User: The target is an ABM domain-containing protein from Actinomycetes.

Target sequence: MPVMEVTRLRVASDKAAALGEARPAMLAAFSERPGFVRADLVRLSENEWLDLIVWESSADFAESRRRGADSPAVATFFAAIDAVIAGEEGQLWEA

Starting nanobody binder, numbered sequentially along the chain: DVQLVESGGGLVQPGGSLRLSCAASESLDGLPPMAWYRQGPGEQRELVAVILPLDYTYYADSVKGRFTISRDNAKNMVYLLMSNLRPEDTAVYYCNRYEDEPWGQGTQVTVSS

Predicted starting complex, target first:
């Protein structure tokens, strides 16, 4: 059953460009992880962002968390983030 | 300003272990990525380890599997646990925010028989 990883991020305004520039390589690395479906990065305000990532299953999401920043591409993306404010997992629900 | 003070260096034999400490003057809770760097004799300063949000970690290839970065936000501490040390690990080790300046005094690690 597909799940969505919902992560709220604090990102300093002077790191927004670095975050956006690092995103394509980070997604390329994530696309090689089991069960990756898609992702959207949303800027909510000057310093607050939302990262929405769909996985084929809760197990695939858990494996992704276990791998962490396992490559320079993923590490560079996370290095632009000041903090993870909140993280949630939800079942993807179609209307 | 957050002040960062490195400690825990010393003389150790090859194969030995050390734990470096980085004391922060203020809370690191919700802080940006922190890193350890090192500079050996006649060498350029190099990144050793980074601790990222969600406590994700990243290591230079030369230290993977031997070094562990961690932090304790309640104590305002960042650590580098170094095991299976080699003579090539001899350097002054620095703690700082990732890609930030200026650098502190560092702590000397010497690996020698």
């Amino acid at each position: 059953m597909p799940v969505m990883e919902v992560t709220r991020l604090r990102v300093a305004s002077d790191k927004a460009a670095a975050l956006g520039e690092a995103r394509p390589a980070m997604l390329a690395a994530f696309s090689e992880r089991p069960g990756f479906v898609r992702a959207d990065l949303v800027r909510l305000s000057e310093n607050e962002w939302l990262d929405l990532i769909v996985w084929e299953s809760s197990a695939d999401f858990a494996e992704s968390r276990r791998r962490g920043a396992d490559s320079p591409a993923v590490a560079t993306f996370f290095a632009a983030i000041d903090a993870v404010i909140a993280g949630e997992e939800g079942q993807l629900w179609e209307a | 300003d957050v002040q960062l003070v490195e400690s825990g260096g010393g003389l150790v034999q090859p194969g030995g272990s050390l734990r470096l400490s980085c004391a922060a003057s203020e809370s690191l809770d919700g802080l940006p990525p922190m890193a350890w760097y090192r500079q050996g004799p006649g060498e350029q300063r190099e990144l050793v380890a980074v601790i990222l949000p969600l406590d994700y970690t990243y290591y230079a290839d030369s230290v993977k599997g031997r070094f562990t970065i961690s932090r304790d936000n309640a104590k305002n501490m960042v650590y580098l646990l170094m095991s299976n040390l080699r003579p090539e690990d001899t350097a002054v080790y620095y703690c700082n925010r990732y890609e930030d300046e200026p650098w502190g005094q560092g702590t000397q690690v010497t690996v020698s028989s």

Reply: Every structure and every effect on binding here is a computational prediction, not a measurement.

User: Quick sanity check on mutating the binder from L to V at position 52: gain, loss, or wash?

Reply: A large predicted loss. L52, in CDR2, rests against A75, F78 and A79 on a target helix, while the valine variant cannot be placed reliably. Valine is also hydrophobic, but it is shorter and may not reach this patch. The starting sequence remains the working design.

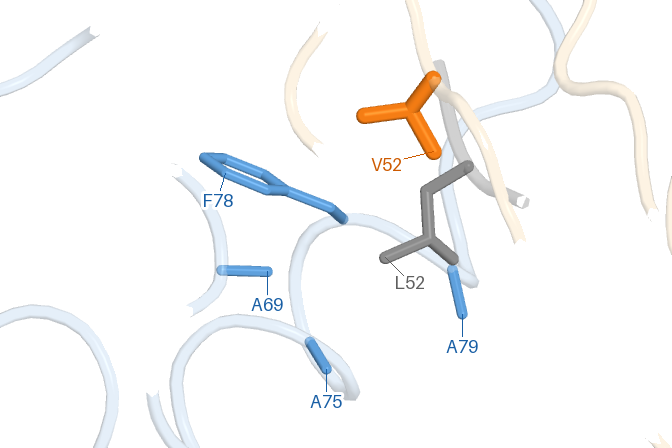
L to V at binder position 52 near target A75, F78 and A79, with the old side chain gray, the new one orange and target residues blue. Throughout, dashed lines are the polar contacts of just the one model drawn; some don't hold up in repeat predictions, and the text doesn't count them.

User: Weaker or stronger: the binder with P to A at position 53?

Reply: Weaker, by prediction. P53 in CDR2 touches the target's F78 and I81, and with alanine the binding geometry becomes uncertain. The proline ring probably both supplies nonpolar surface and holds the loop's shape, so P53 stays.

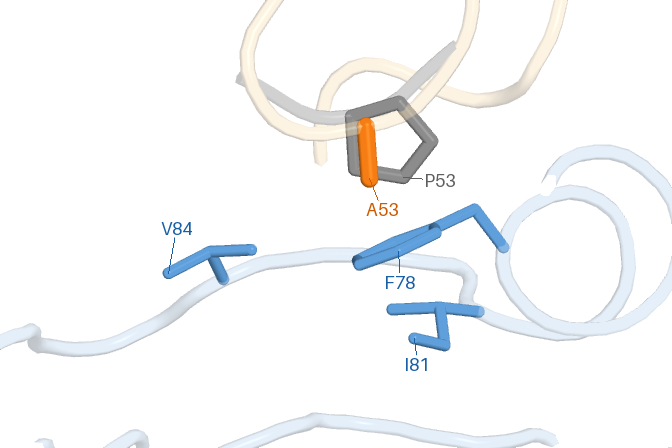
P to A at binder position 53, with target F78, I81 and V84.

User: Claim: the variant with Y to L at position 56 and the working design bind about equally. True or false?

Reply: False; the variant is predicted to bind far worse. Y56 in CDR2 lies against the target's G68, A69 and F78, but leucine yields no dependable complex. Glycine and alanine leave the target's backbone exposed, which may suit a flat ring better than a branched chain.

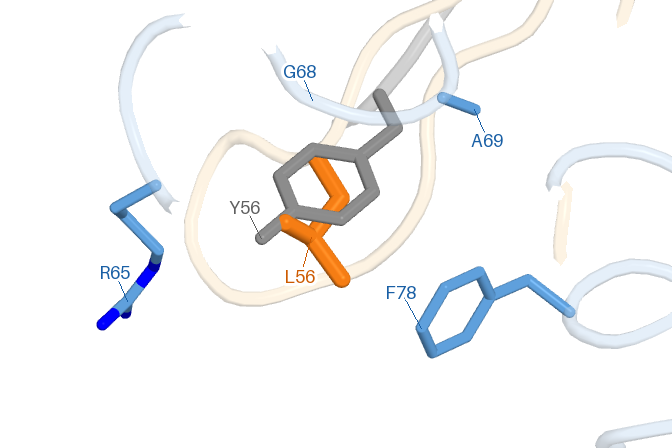
Y to L at binder position 56, with target R65, G68, A69 and F78.

User: If the working design acquires Y to L at position 58, which direction would binding move?

Reply: Sharply downward, the prediction says. Y58, also in CDR2, covers the target's S71, P72 and A75, where a loop enters a helix. With leucine, the binder's placement is unclear. Aromatic rings often stack well against proline, and that pairing is plausibly what is lost.

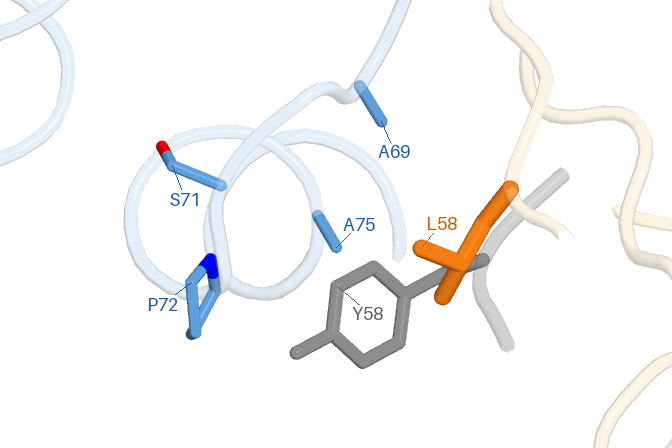
Y to L at binder position 58, with target A69, S71, P72 and A75.

User: What verdict would you give Y to V at position 56?

Reply: Very unfavourable; modelled binding drops steeply. No trustworthy arrangement replaces the tyrosine's contacts with target G68, A69 and F78. Valine is smaller still than leucine, and together they suggest that hydrophobicity alone is not enough here.

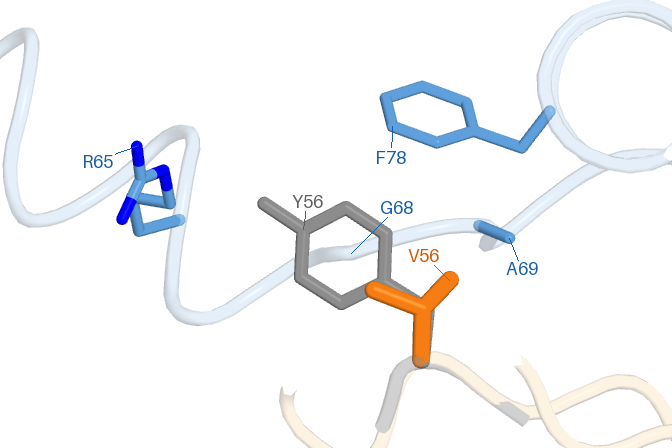
Y to V at binder position 56, overlaid on the earlier design's pose, with target R65, G68, A69 and F78.

User: Quick check on L to M at position 52: gain, loss, or wash?

Reply: A heavy computed loss. The variant has no well-defined fit against target A75, F78 and A79, where leucine sits. Methionine has ample reach, so length cannot be the whole story. Its flexible, unbranched chain may fill the space less snugly.

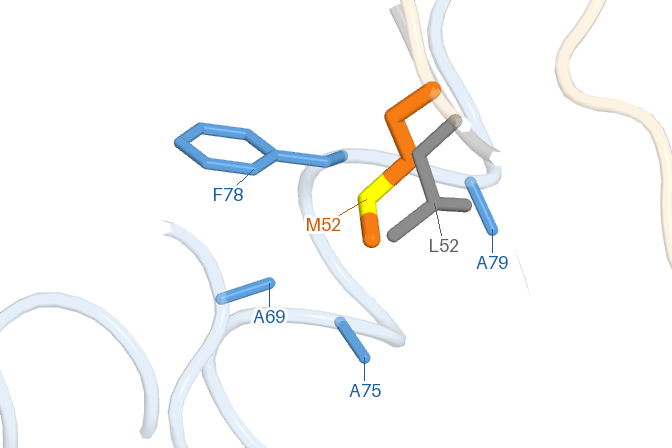
L to M at binder position 52, with target A69, A75, F78 and A79.

User: Weaker or stronger with L to F at position 52?

Reply: Much weaker, as predicted here, and the complex is again uncertain. A ring could in principle pair with the target's F78, but the space leucine occupies beside A75 and A79 may be too tight for it. The working design is still the starting sequence.

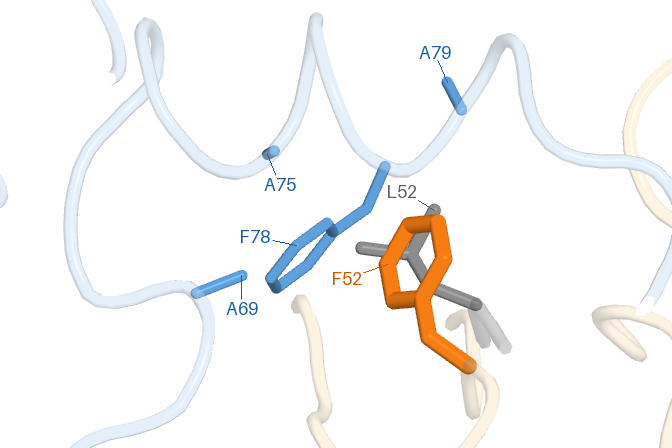
L to F at binder position 52, with target A69, A75, F78 and A79.

User: Claim: T to P at position 57 leaves binding about the same. True or false?

Reply: False; the variant is predicted to bind better. Threonine and proline both only graze the target's A69, so the contacts don't explain the gain. Proline restricts the backbone and might steady the neighbouring binder residues Y56 and Y58. P57 joins the working design.

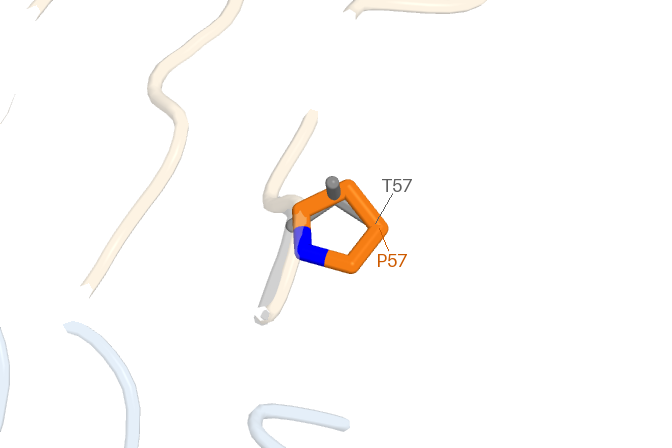
T to P at binder position 57, with no target residue close enough to be drawn.

User: With P57 in place, which way would L to V at position 52 move binding?

Reply: A long way down, according to the prediction. Leucine still meets target A75, F78 and A79, and valine still leaves the binding mode unresolved. Whatever P57 contributes, it does not appear to make up for the shorter side chain.

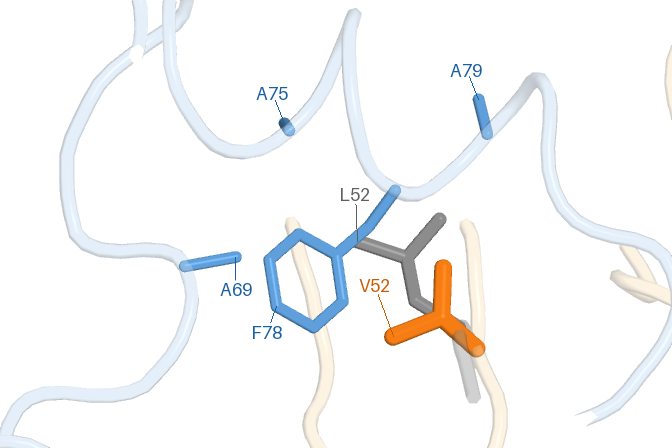
L to V at binder position 52, overlaid on the earlier design's pose, with target A69, A75, F78 and A79.

User: What is your verdict on L to N at position 54?

Reply: Strongly unfavourable; expected binding falls. L54 in CDR2 sits against the target's R65, on a helix, and V84, on a strand. The asparagine variant finds no convincing position. Its amide is close to leucine in size but polar, probably a poor match for valine and the hydrocarbon stem of arginine.

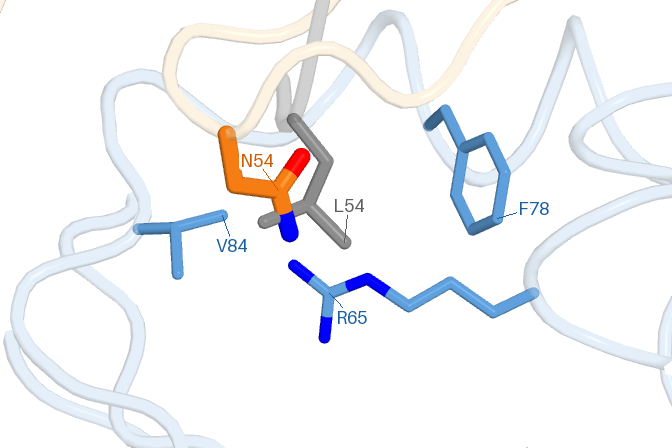
L to N at binder position 54, with target R65, F78 and V84.

User: Gain, loss, or wash for P to S at position 33?

Reply: A large loss in predicted binding. P33 in CDR1 leans on the target's A79, whereas the serine variant cannot be docked with confidence. Serine is polar and frees the backbone, so it may cost both a nonpolar contact and some of the loop's rigidity.

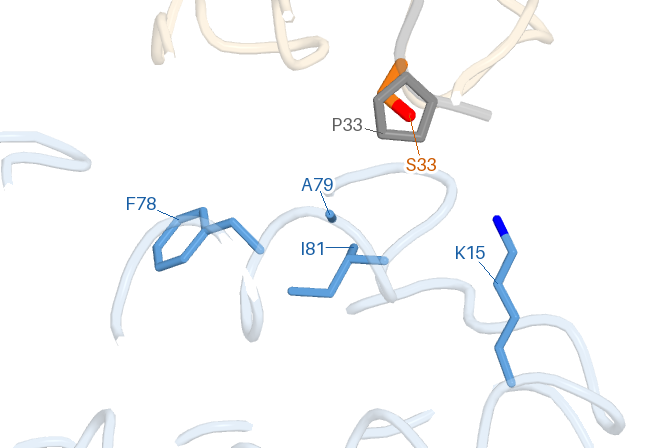
P to S at binder position 33, overlaid on the earlier design's pose, with target K15, F78, A79 and I81.

User: Weaker or stronger: the binder with Y to G at position 56?

Reply: Far weaker in the prediction, with no reliable complex. Glycine leaves no side chain to cover target G68, A69 and F78, and it can loosen the loop. Like leucine and valine, it points to a need for tyrosine's broad ring.

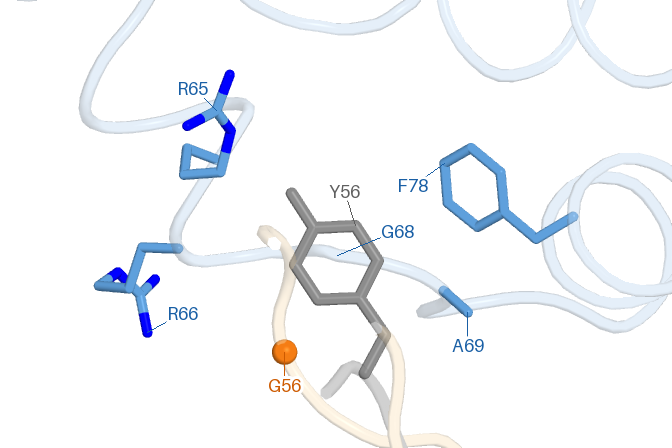
Y to G at binder position 56, with target R65, R66, G68, A69 and F78.

User: Claim: the variant with L to I at position 52 binds about as well as the working design. True or false?

Reply: False; its computed binding is much worse. Leucine's fit against target A75, F78 and A79 gives way to an uncertain placement. Isoleucine has the same atoms but branches nearer the backbone, which suggests that this site selects for shape as well as size. L52 stays.

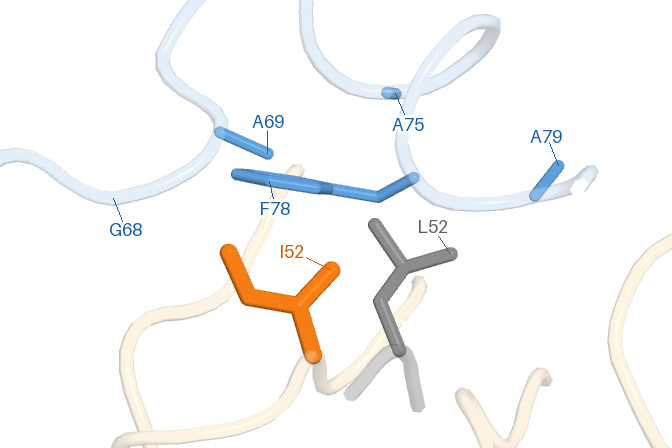
L to I at binder position 52, with target G68, A69, A75, F78 and A79.

User: Suppose the working design acquires L to F at position 54. Where does binding go?

Reply: Upward, by prediction. Phenylalanine keeps leucine's contacts with target R65 and V84 and also reaches T7 and F78. Taken with the asparagine result, this suggests a largely nonpolar site with spare room that a ring can fill. The working design now carries F54 and P57.

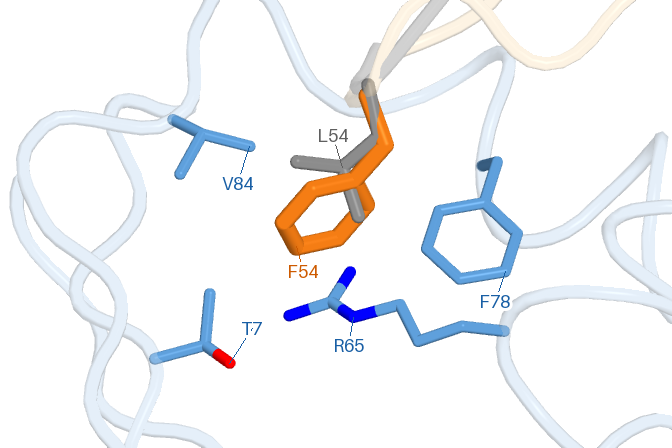
L to F at binder position 54, with target T7, R65, F78 and V84.

User: What verdict would you give Y to R at position 58?

Reply: Unfavourable; predicted binding goes down a great deal. Arginine keeps the contact with target A75, and it both touches A69 and hydrogen-bonds to its backbone. The binder's Y56 also gains a hydrogen bond to the backbone of target R65. However, tyrosine's contacts with target S71 and P72 disappear. As with leucine, losing the ring against P72 seems costly, and the new bonds do not compensate. Y58 stays.

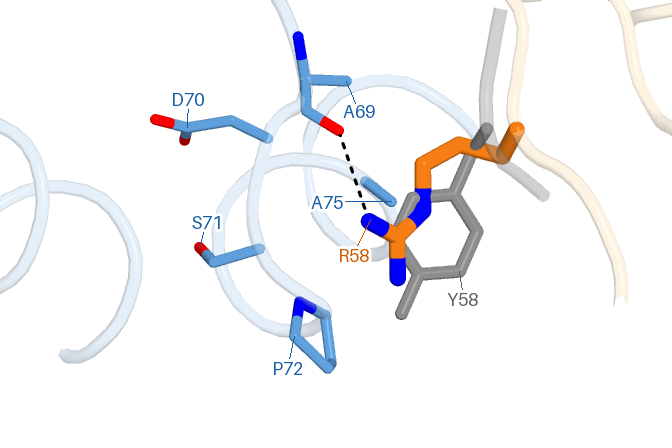
Y to R at binder position 58, with target A69, D70, S71, P72 and A75.

User: Sanity check on L to E at position 31: gain, loss, or wash?

Reply: A predicted gain. L31 in CDR1 only brushes D82 on a target strand, while E31 forms a backbone-to-backbone hydrogen bond with it. The binder's D29 also gains a salt bridge with target R10 and a hydrogen bond to it from its own backbone. None of these bonds uses the glutamate side chain, so the mutation may act indirectly, letting the loop settle differently. E31 is carried forward with F54 and P57.

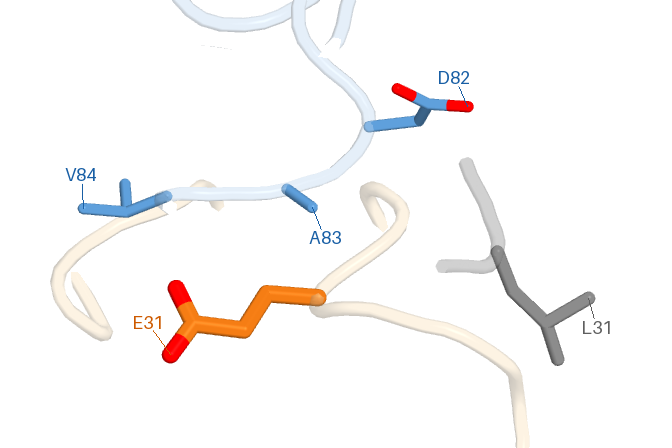
L to E at binder position 31, with the old binder overlaid on the new pose, beside target D82, A83 and V84.

User: On that background, is the binder weaker or stronger with L to V at position 52?

Reply: Much weaker, the prediction says. Leucine's contacts with target A75, F78 and A79 are again replaced by no dependable arrangement. The added contacts elsewhere apparently cannot offset a poor fit here, so the working design keeps L52.

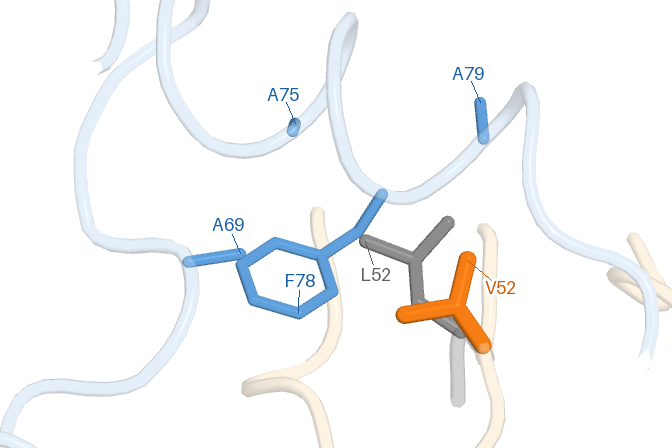
L to V at binder position 52, overlaid on the earlier design's pose, with target A69, A75, F78 and A79.

User: Which design is best overall?

Reply: The one combining L to E at position 31, L to F at position 54 and T to P at position 57. It is predicted to bind far better than the start, with moderate confidence in its interface.

Final sequence: DVQLVESGGGLVQPGGSLRLSCAASESLDGEPPMAWYRQGPGEQRELVAVILPFDYPYYADSVKGRFTISRDNAKNMVYLLMSNLRPEDTAVYYCNRYEDEPWGQGTQVTVSS

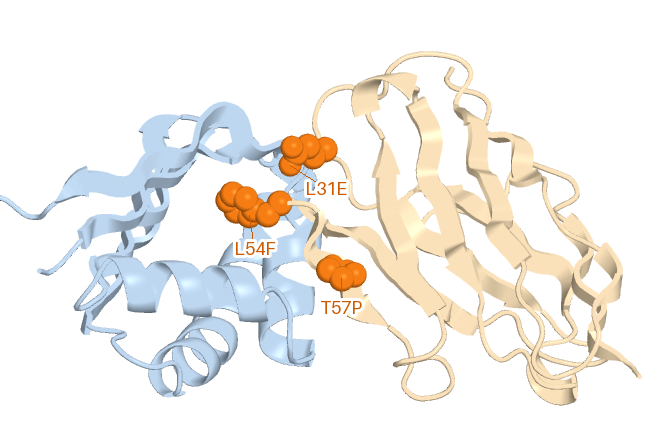
The whole final complex, with the target pale blue, the binder pale orange and side chains that differ from the start as orange spheres.

User: What does this target want from a binder?

Reply: The predictions favor a closely fitted, mostly nonpolar CDR2 against the target's A75, F78 and A79 and their surroundings. On the binder, that means leucine at 52, proline at 53, and rings at 54, 56 and 58: phenylalanine reaching target T7, R65, F78 and V84, tyrosine over G68 and A69, and tyrosine against P72. Proline at 57 is favored too, perhaps for stiffness.

Outside CDR2, the binder's P33 meets target A79, as does Y98 in CDR3, which is untested. Glutamate at 31 is favored, and comes with a backbone bond to target D82 and a salt bridge from binder D29 to target R10.

The predictions argue against swapping L52 even for similar hydrophobic residues, replacing P33 or P53 with small flexible ones, making position 54 polar, or giving up either tyrosine ring in CDR2, even in exchange for new hydrogen bonds.